Biochemist: Which surface of the target does this minibinder cover?

Structural biologist: Mainly a face of beta strands, with hydrophobic residues bordered by charged ones, on a sequence from Leucobacter 3-hydroxyacyl-CoA dehydrogenase. The binder's first two helices lie against it.

Biochemist: Here is the target sequence: MSMPLSRQPPEHAARMFPQRGRRALDDDSPTAASPADLPQIGKLPRLEARVIGAIAVFAFEAVEGSRQVAQLGRWITADVSDELREIRRLNVERRSLYRDSRRIVPVVGRVRITSPARWVTEAAVVLLTPSRARAVAMRFEVIRGRWQATSISVL

And here is the 67-residue starting design: SRAERTLRRAFRLLATVMSEDEAVRMLRRYLQRKFGGSPRGRRILRRLKRAFKRRLEEFRRERRRRR

Predicted structure:
Amino acid sequence: MSMPLSRQPPEHAARMFPQRGRRALDDDSPTAASPADLPQIGKLPRLEARVIGAIAVFAFEAVEGSRQVAQLGRWITADVSDELREIRRLNVERRSLYRDSRRIVPVVGRVRITSPARWVTEAAVVLLTPSRARAVAMRFEVIRGRWQATSISVL
Amino acid sequence: SRAERTLRRAFRLLATVMSEDEAVRMLRRYLQRKFGGSPRGRRILRRLKRAFKRRLEEFRRERRRRR
Repeated sequence: MSMPLSRQPPEHAARMFPQRGRRALDDDSPTAASPADLPQIGKLPRLEARVIGAIAVFAFEAVEGSRQVAQLGRWITADVSDELREIRRLNVERRSLYRDSRRIVPVVGRVRITSPARWVTEAAVVLLTPSRARAVAMRFEVIRGRWQATSISVL
Repeated sequence: SRAERTLRRAFRLLATVMSEDEAVRMLRRYLQRKFGGSPRGRRILRRLKRAFKRRLEEFRRERRRRR
């Protein structure tokens, strides 16, 4: 498996902030699943915090230049891959210009997962680094029978 | 817009794992990195900041009503 199997810290007790189920989700409402995807969704395991944390670490390392975006593999859509590669290119260029060879190794802190629909998973992952806390916000959708990130923001 | 949707989602998710103030600061830094380097990007940044401020106020009002 190309994703790391590293153990993440226990989830914090505040991983769930109660909200009325109808909070202003407005434009983030789930896209309707196509009929062809419905049987595949029923067979597909839900995304676990361990996997989501690993993907967040990979995405962070990719944009910081210490990991190739290709190592996220089938977990990301082509659009997400293109976006991460562009961010990575700029960051690597900046690090080279300033001779910044430091490699930041993040540790997964809190992971919060929400499921607006059975075929949609959204998550926030806190990453602990020596300088400051960072975070990764992600949205996954089931596309052709597998989970793929359709949005990744490395904050 | 797509950028506005992404920003709202990110804030909503961050608010579940950190304080709202920390989330706002993190998102402001992110937006500056993403859009602050060009005149066109800065125009987009201004629009997003206004939209985000409106949505943040709406979010806070809804939280207060749930006491």

Structural biologist: Every structure we discuss, and every gain, loss or tie, is computed rather than measured.

Biochemist: Does the binder substitution R12A improve or worsen binding?

Structural biologist: It is predicted to worsen it. Arg12, in helix 1, forms salt bridges with the target's Asp28 and Glu122. Alanine keeps no steady contact, the pose shifts, and binder Arg5 leaves target Asp27. The long, charged side chain probably helps position the helix.

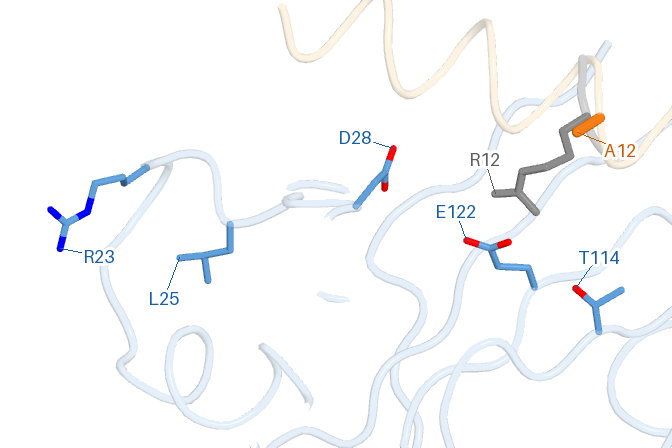
R12A near target Asp28 and Glu122, with the old side chain gray, the new one orange and target residues blue. Throughout, dashed lines are the polar contacts of just the one model drawn; some don't hold up in repeat predictions, and the text doesn't count them.

Biochemist: I only have budget for mutants that improve binding. Does R65S qualify?

Structural biologist: It doesn't; predicted binding is flat. Neither arginine nor serine at this helix 3 position makes lasting contact with the target.

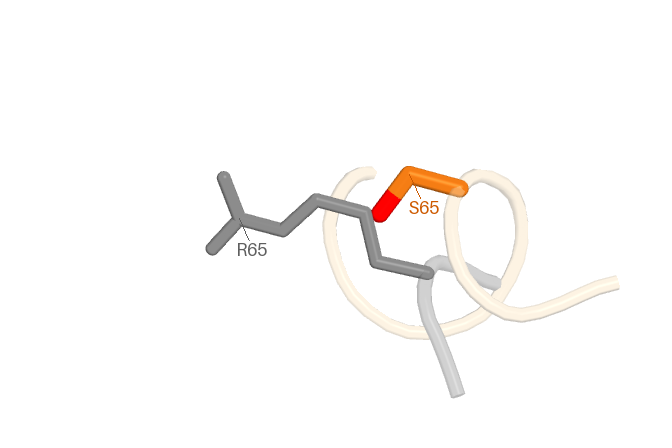
R65S, with the old binder laid onto the new pose and no target residue close enough to draw.

Biochemist: Which binds more tightly, M18F or the starting design?

Structural biologist: Neither; they are predicted to be equivalent. Met18, in a binder loop, only grazes target Val126 and Ala135. Phenylalanine rests against Val126 and Ala133, and binder Leu13 picks up target Ala137, but the added packing brings no clear benefit.

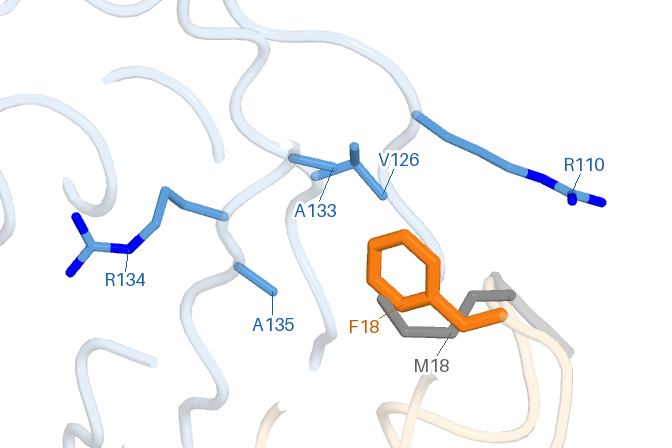
M18F beside target Val126, Ala133 and Ala135.

Biochemist: Does A15L help or hurt?

Structural biologist: It helps predicted binding, so this mutant becomes the working design. Neither side chain at this helix 1 position steadily touches the target. Binder Leu13 gains contact with target Ala137, but that also happens in the neutral M18F, so the contacts don't explain the gain.

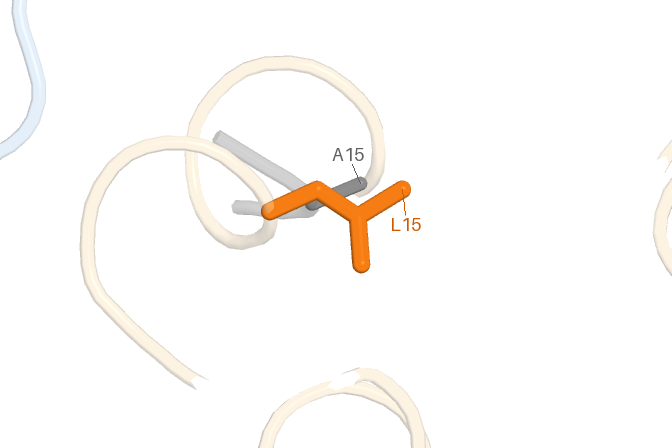
A15L, with no target residue close enough to draw.

Biochemist: Would adding R2Y earn a place in my budget?

Structural biologist: No, computed binding is about the same. Arg2, at the start of helix 1, brushes target Asp79, and tyrosine brushes target Glu83 instead. One marginal contact replaces another.

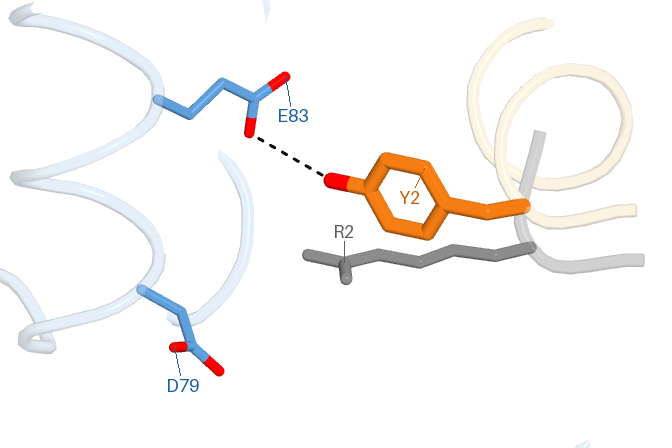
R2Y with target Asp79 and Glu83.

Biochemist: Compare R8F with the working design. Which binds more tightly?

Structural biologist: The mutant, by prediction, so the working design now carries A15L/R8F. Arg8 in helix 1 forms a salt bridge with target Asp27, whereas phenylalanine has no steady partner. The bridge from binder Arg12 to target Glu122 also disappears. Those bridges seem dispensable here, though losing them doesn't explain the improvement.

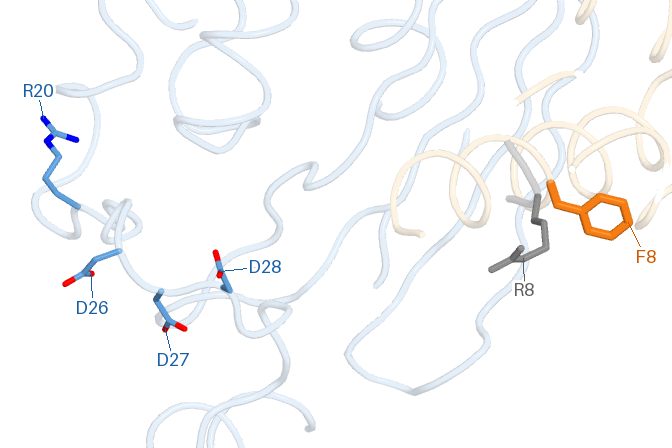
R8F near target Asp26, Asp27 and Asp28.

Biochemist: Does V17R strengthen or weaken binding?

Structural biologist: It is expected to weaken it. Val17 in helix 1 nestles among target Arg110, Arg112, Ala124 and Val126. With arginine the binder adopts a different pose, and the new side chain lies against target Leu128 and Ala133. A compact hydrophobic group probably suits the original site better than a long cation beside two arginines.

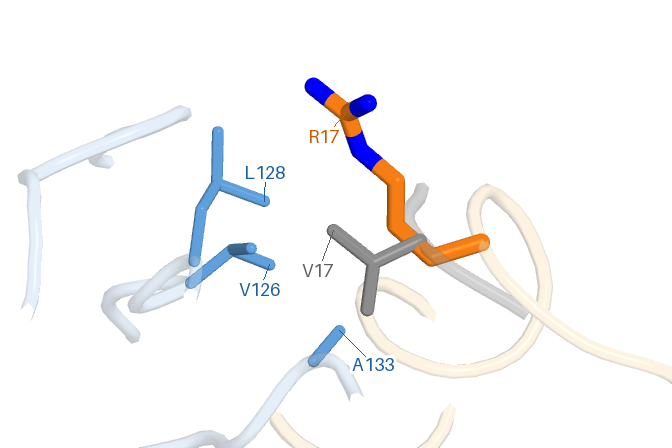
V17R with target Val126, Leu128 and Ala133, the old binder laid onto the new pose.

Biochemist: Is M26Q worth paying for?

Structural biologist: No, predicted binding goes down. Met26 in helix 2 sits against target Arg134, Ala135 and Leu155. Glutamine keeps Leu155 and hydrogen-bonds to Arg132 and the Ala133 backbone, while binder Arg9 gains a salt bridge to target Asp28. These polar contacts apparently fail to repay the lost packing and the cost of stripping water from an amide.

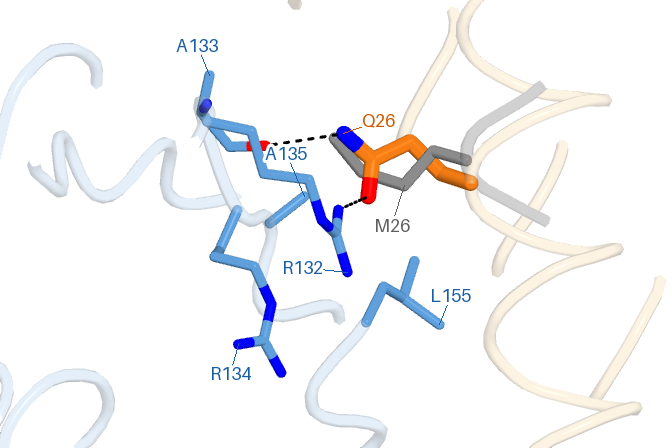
M26Q among target Arg132, Ala133, Arg134, Ala135 and Leu155.

Biochemist: Which holds the target better, A10F or the working design?

Structural biologist: The working design, by a wide predicted margin. Ala10 in helix 1 just reaches target Ala137 and Leu155. Phenylalanine presses against the target's Phe17, Ala137 and Ser153, and the pose shifts. Binder Arg9, Leu27 and Tyr30 lose their packing against target Arg139, Leu155 and Val154, respectively. The ring seems too large for the space.

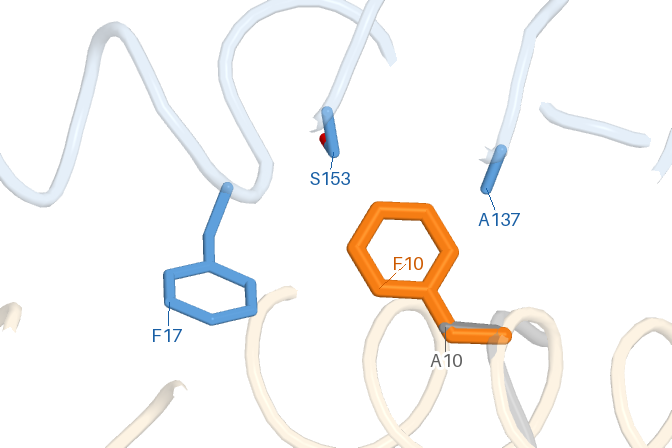
A10F with target Phe17, Ala137 and Ser153, the old binder laid onto the new pose.

Biochemist: Does A10W improve or worsen things?

Structural biologist: It greatly worsens modelled binding. Tryptophan contacts target Ala137, Ser153 and Leu155, well beyond alanine's light touch, but the binder moves again. Its Arg9, Leu13 and Tyr30 no longer lean on target Arg139, Glu122 and Val154, respectively. Local packing appears to come at the expense of the wider interface.

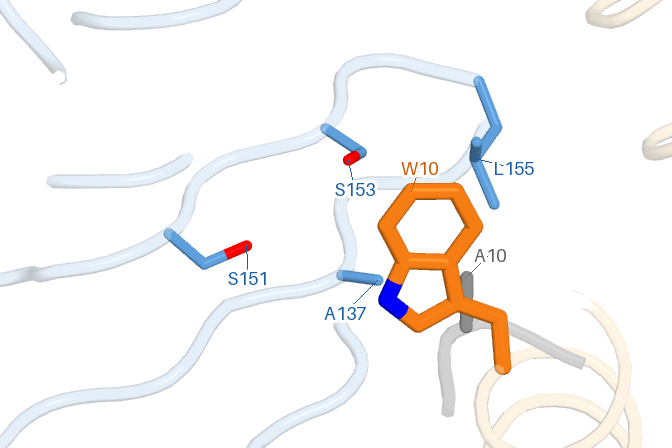
A10W beside target Ala137, Ser153 and Leu155.

Biochemist: Does L27I qualify for my budget?

Structural biologist: It doesn't; expected binding is level. Leu27 in helix 2 touches target Leu155, and isoleucine lets go of it, suggesting that this contact contributes little.

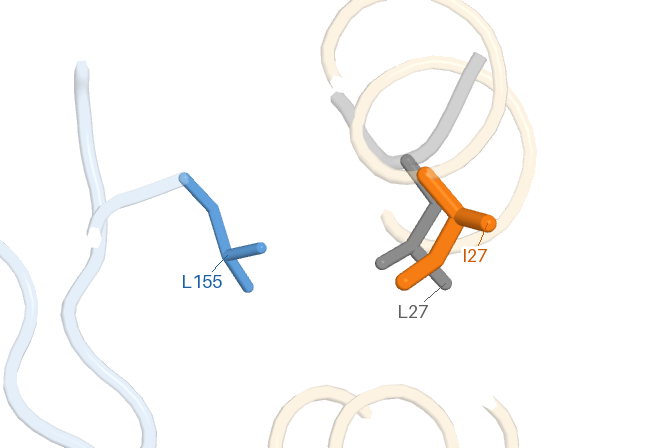
L27I with target Leu155.

Biochemist: Between R9L and the working design, which is tighter?

Structural biologist: Neither, according to the predictions. Arg9 in helix 1 lies against target Glu122 and Arg139, forming a salt bridge with the first while facing the like charge of the second. Leucine keeps the packing without either charge interaction. Binder Arg12 also regains its bridge to Glu122, and binder Leu13 loses target Ala123. A charge at position 9 seems optional.

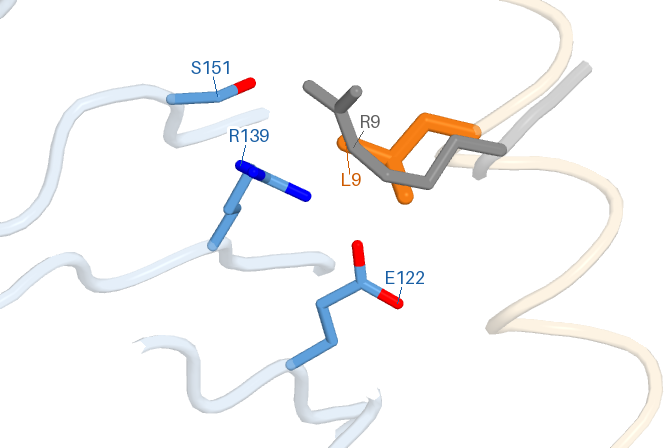
R9L near target Glu122, Arg139 and Ser151.

Biochemist: Is R9K better or worse for binding?

Structural biologist: Far worse, as computed. Lysine preserves the positive charge but holds no steady contact with target Glu122, Arg139 or anything else on that surface. Set beside leucine, this suggests that packing matters more here than charge.

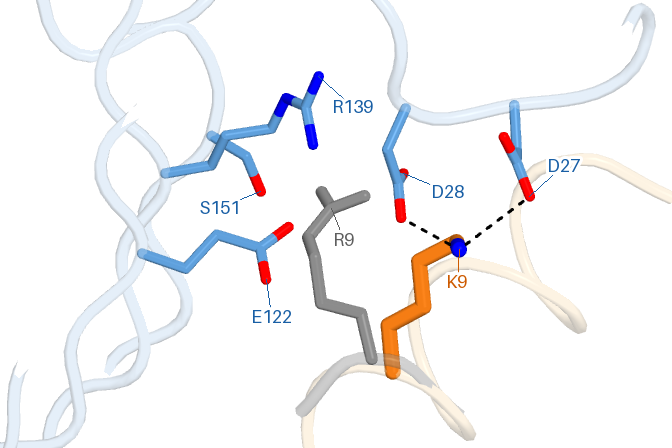
R9K with target Asp27, Asp28, Glu122 and Arg139.

Biochemist: Should I spend anything on R33Y?

Structural biologist: No, predicted binding hardly moves. Arg33 in helix 2 hydrogen-bonds to the backbone of target Val154 and Leu155, close to the like charge of Arg134. Tyrosine instead hydrogen-bonds to target Asn91 and rests against it and Arg94, while binder Arg12 recovers its bridge to target Glu122. It looks like an even trade.

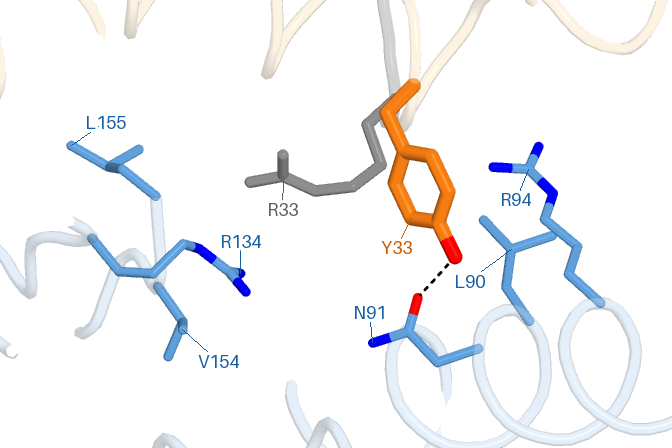
R33Y among target Asn91, Arg94, Arg134, Val154 and Leu155.

Biochemist: Which binds more tightly, A10L or the working design?

Structural biologist: The working design is predicted to. Leucine exchanges alanine's glancing contacts for packing against target Ser153. The pose shifts, and binder Arg9 stops resting on target Glu122 and Arg139. As with the aromatic rings, crowding is the likely cause.

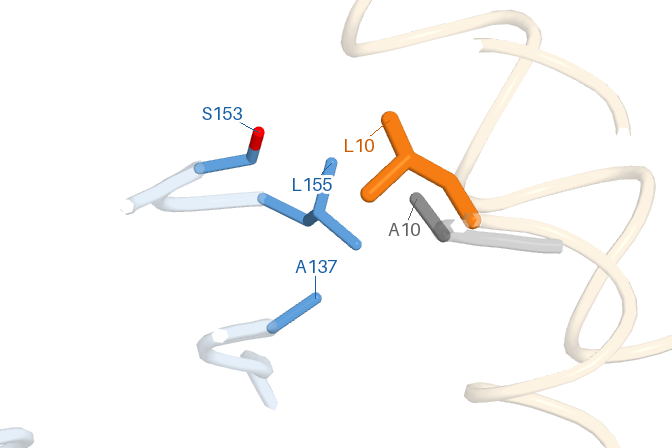
A10L beside target Ala137, Ser153 and Leu155.

Biochemist: Does R9S raise or lower affinity?

Structural biologist: It lowers predicted affinity. Serine keeps none of arginine's contacts with target Glu122 and Arg139, and the pose shifts. It is probably too short to supply the packing that arginine and leucine share.

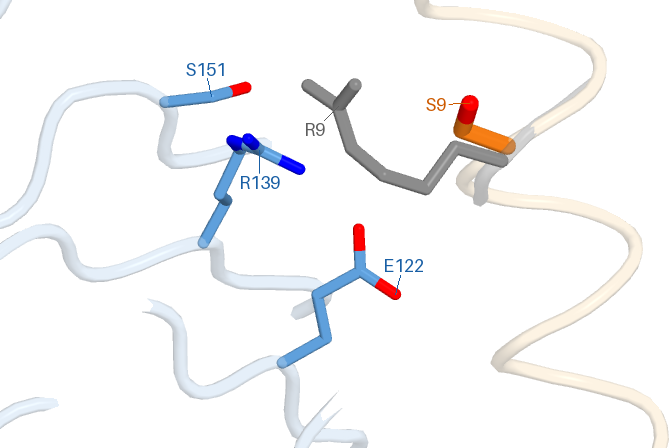
R9S near target Glu122, Arg139 and Ser151.

Biochemist: Does L14F merit a share of the budget?

Structural biologist: It doesn't; computed binding falls sharply. Leu14 in helix 1 meets target Leu155. Phenylalanine keeps that contact and adds Ala135, Val136 and Ala137, but binder Arg33 loses its hydrogen bond to the Leu155 backbone. R33Y gives up that bond without penalty, so the ring's bulk may be the trouble, though the contacts leave so large a drop unexplained.

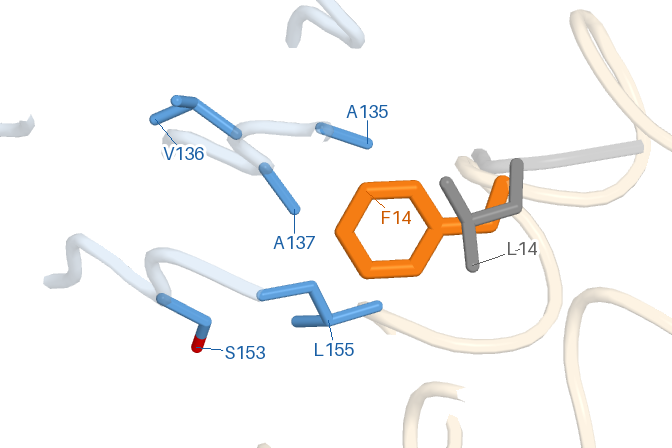
L14F with target Ala135, Val136, Ala137 and Leu155.

Biochemist: Which design comes out best overall?

Structural biologist: A15L/R8F, which is predicted to bind better than the start and has a confidently modelled interface. Its sequence is: SRAERTLFRAFRLLLTVMSEDEAVRMLRRYLQRKFGGSPRGRRILRRLKRAFKRRLEEFRRERRRRR

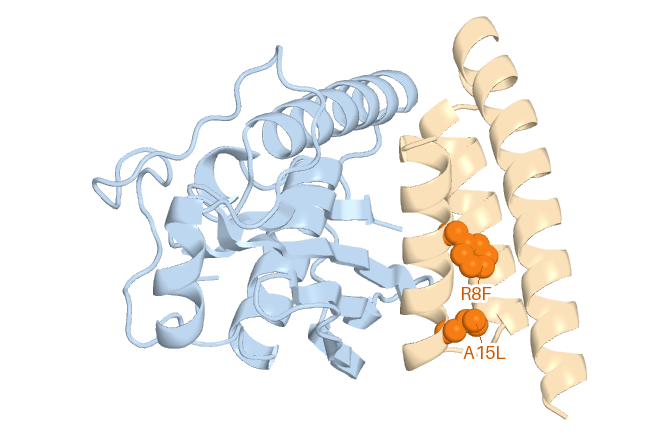
The whole final complex, with the target pale blue, the binder pale orange and the A15L/R8F side chains as orange spheres.

Biochemist: So what does this target want from a binder?

Structural biologist: The predictions favor hydrophobic side chains of moderate size against the strands. Binder Val17 fits beside target Ala124 and Val126, Leu14 meets target Leu155, and Met26 spans target Arg134, Ala135 and Leu155. Position 10 does best as a small alanine, and position 9 needs something that stays against target Glu122 and Arg139, as arginine and leucine do. Binder Leu13, Thr16, Arg29 and Tyr30 add packing, and Lys34 pairs with target Glu83, though no mutant tests them.

The predictions also favor Phe8 and Leu15, without a clear explanation at the interface, and arginine over alanine at position 12 in the starting design. They argue against bulk at binder position 10, phenylalanine at 14, arginine at 17, glutamine at 26, and lysine or serine at 9.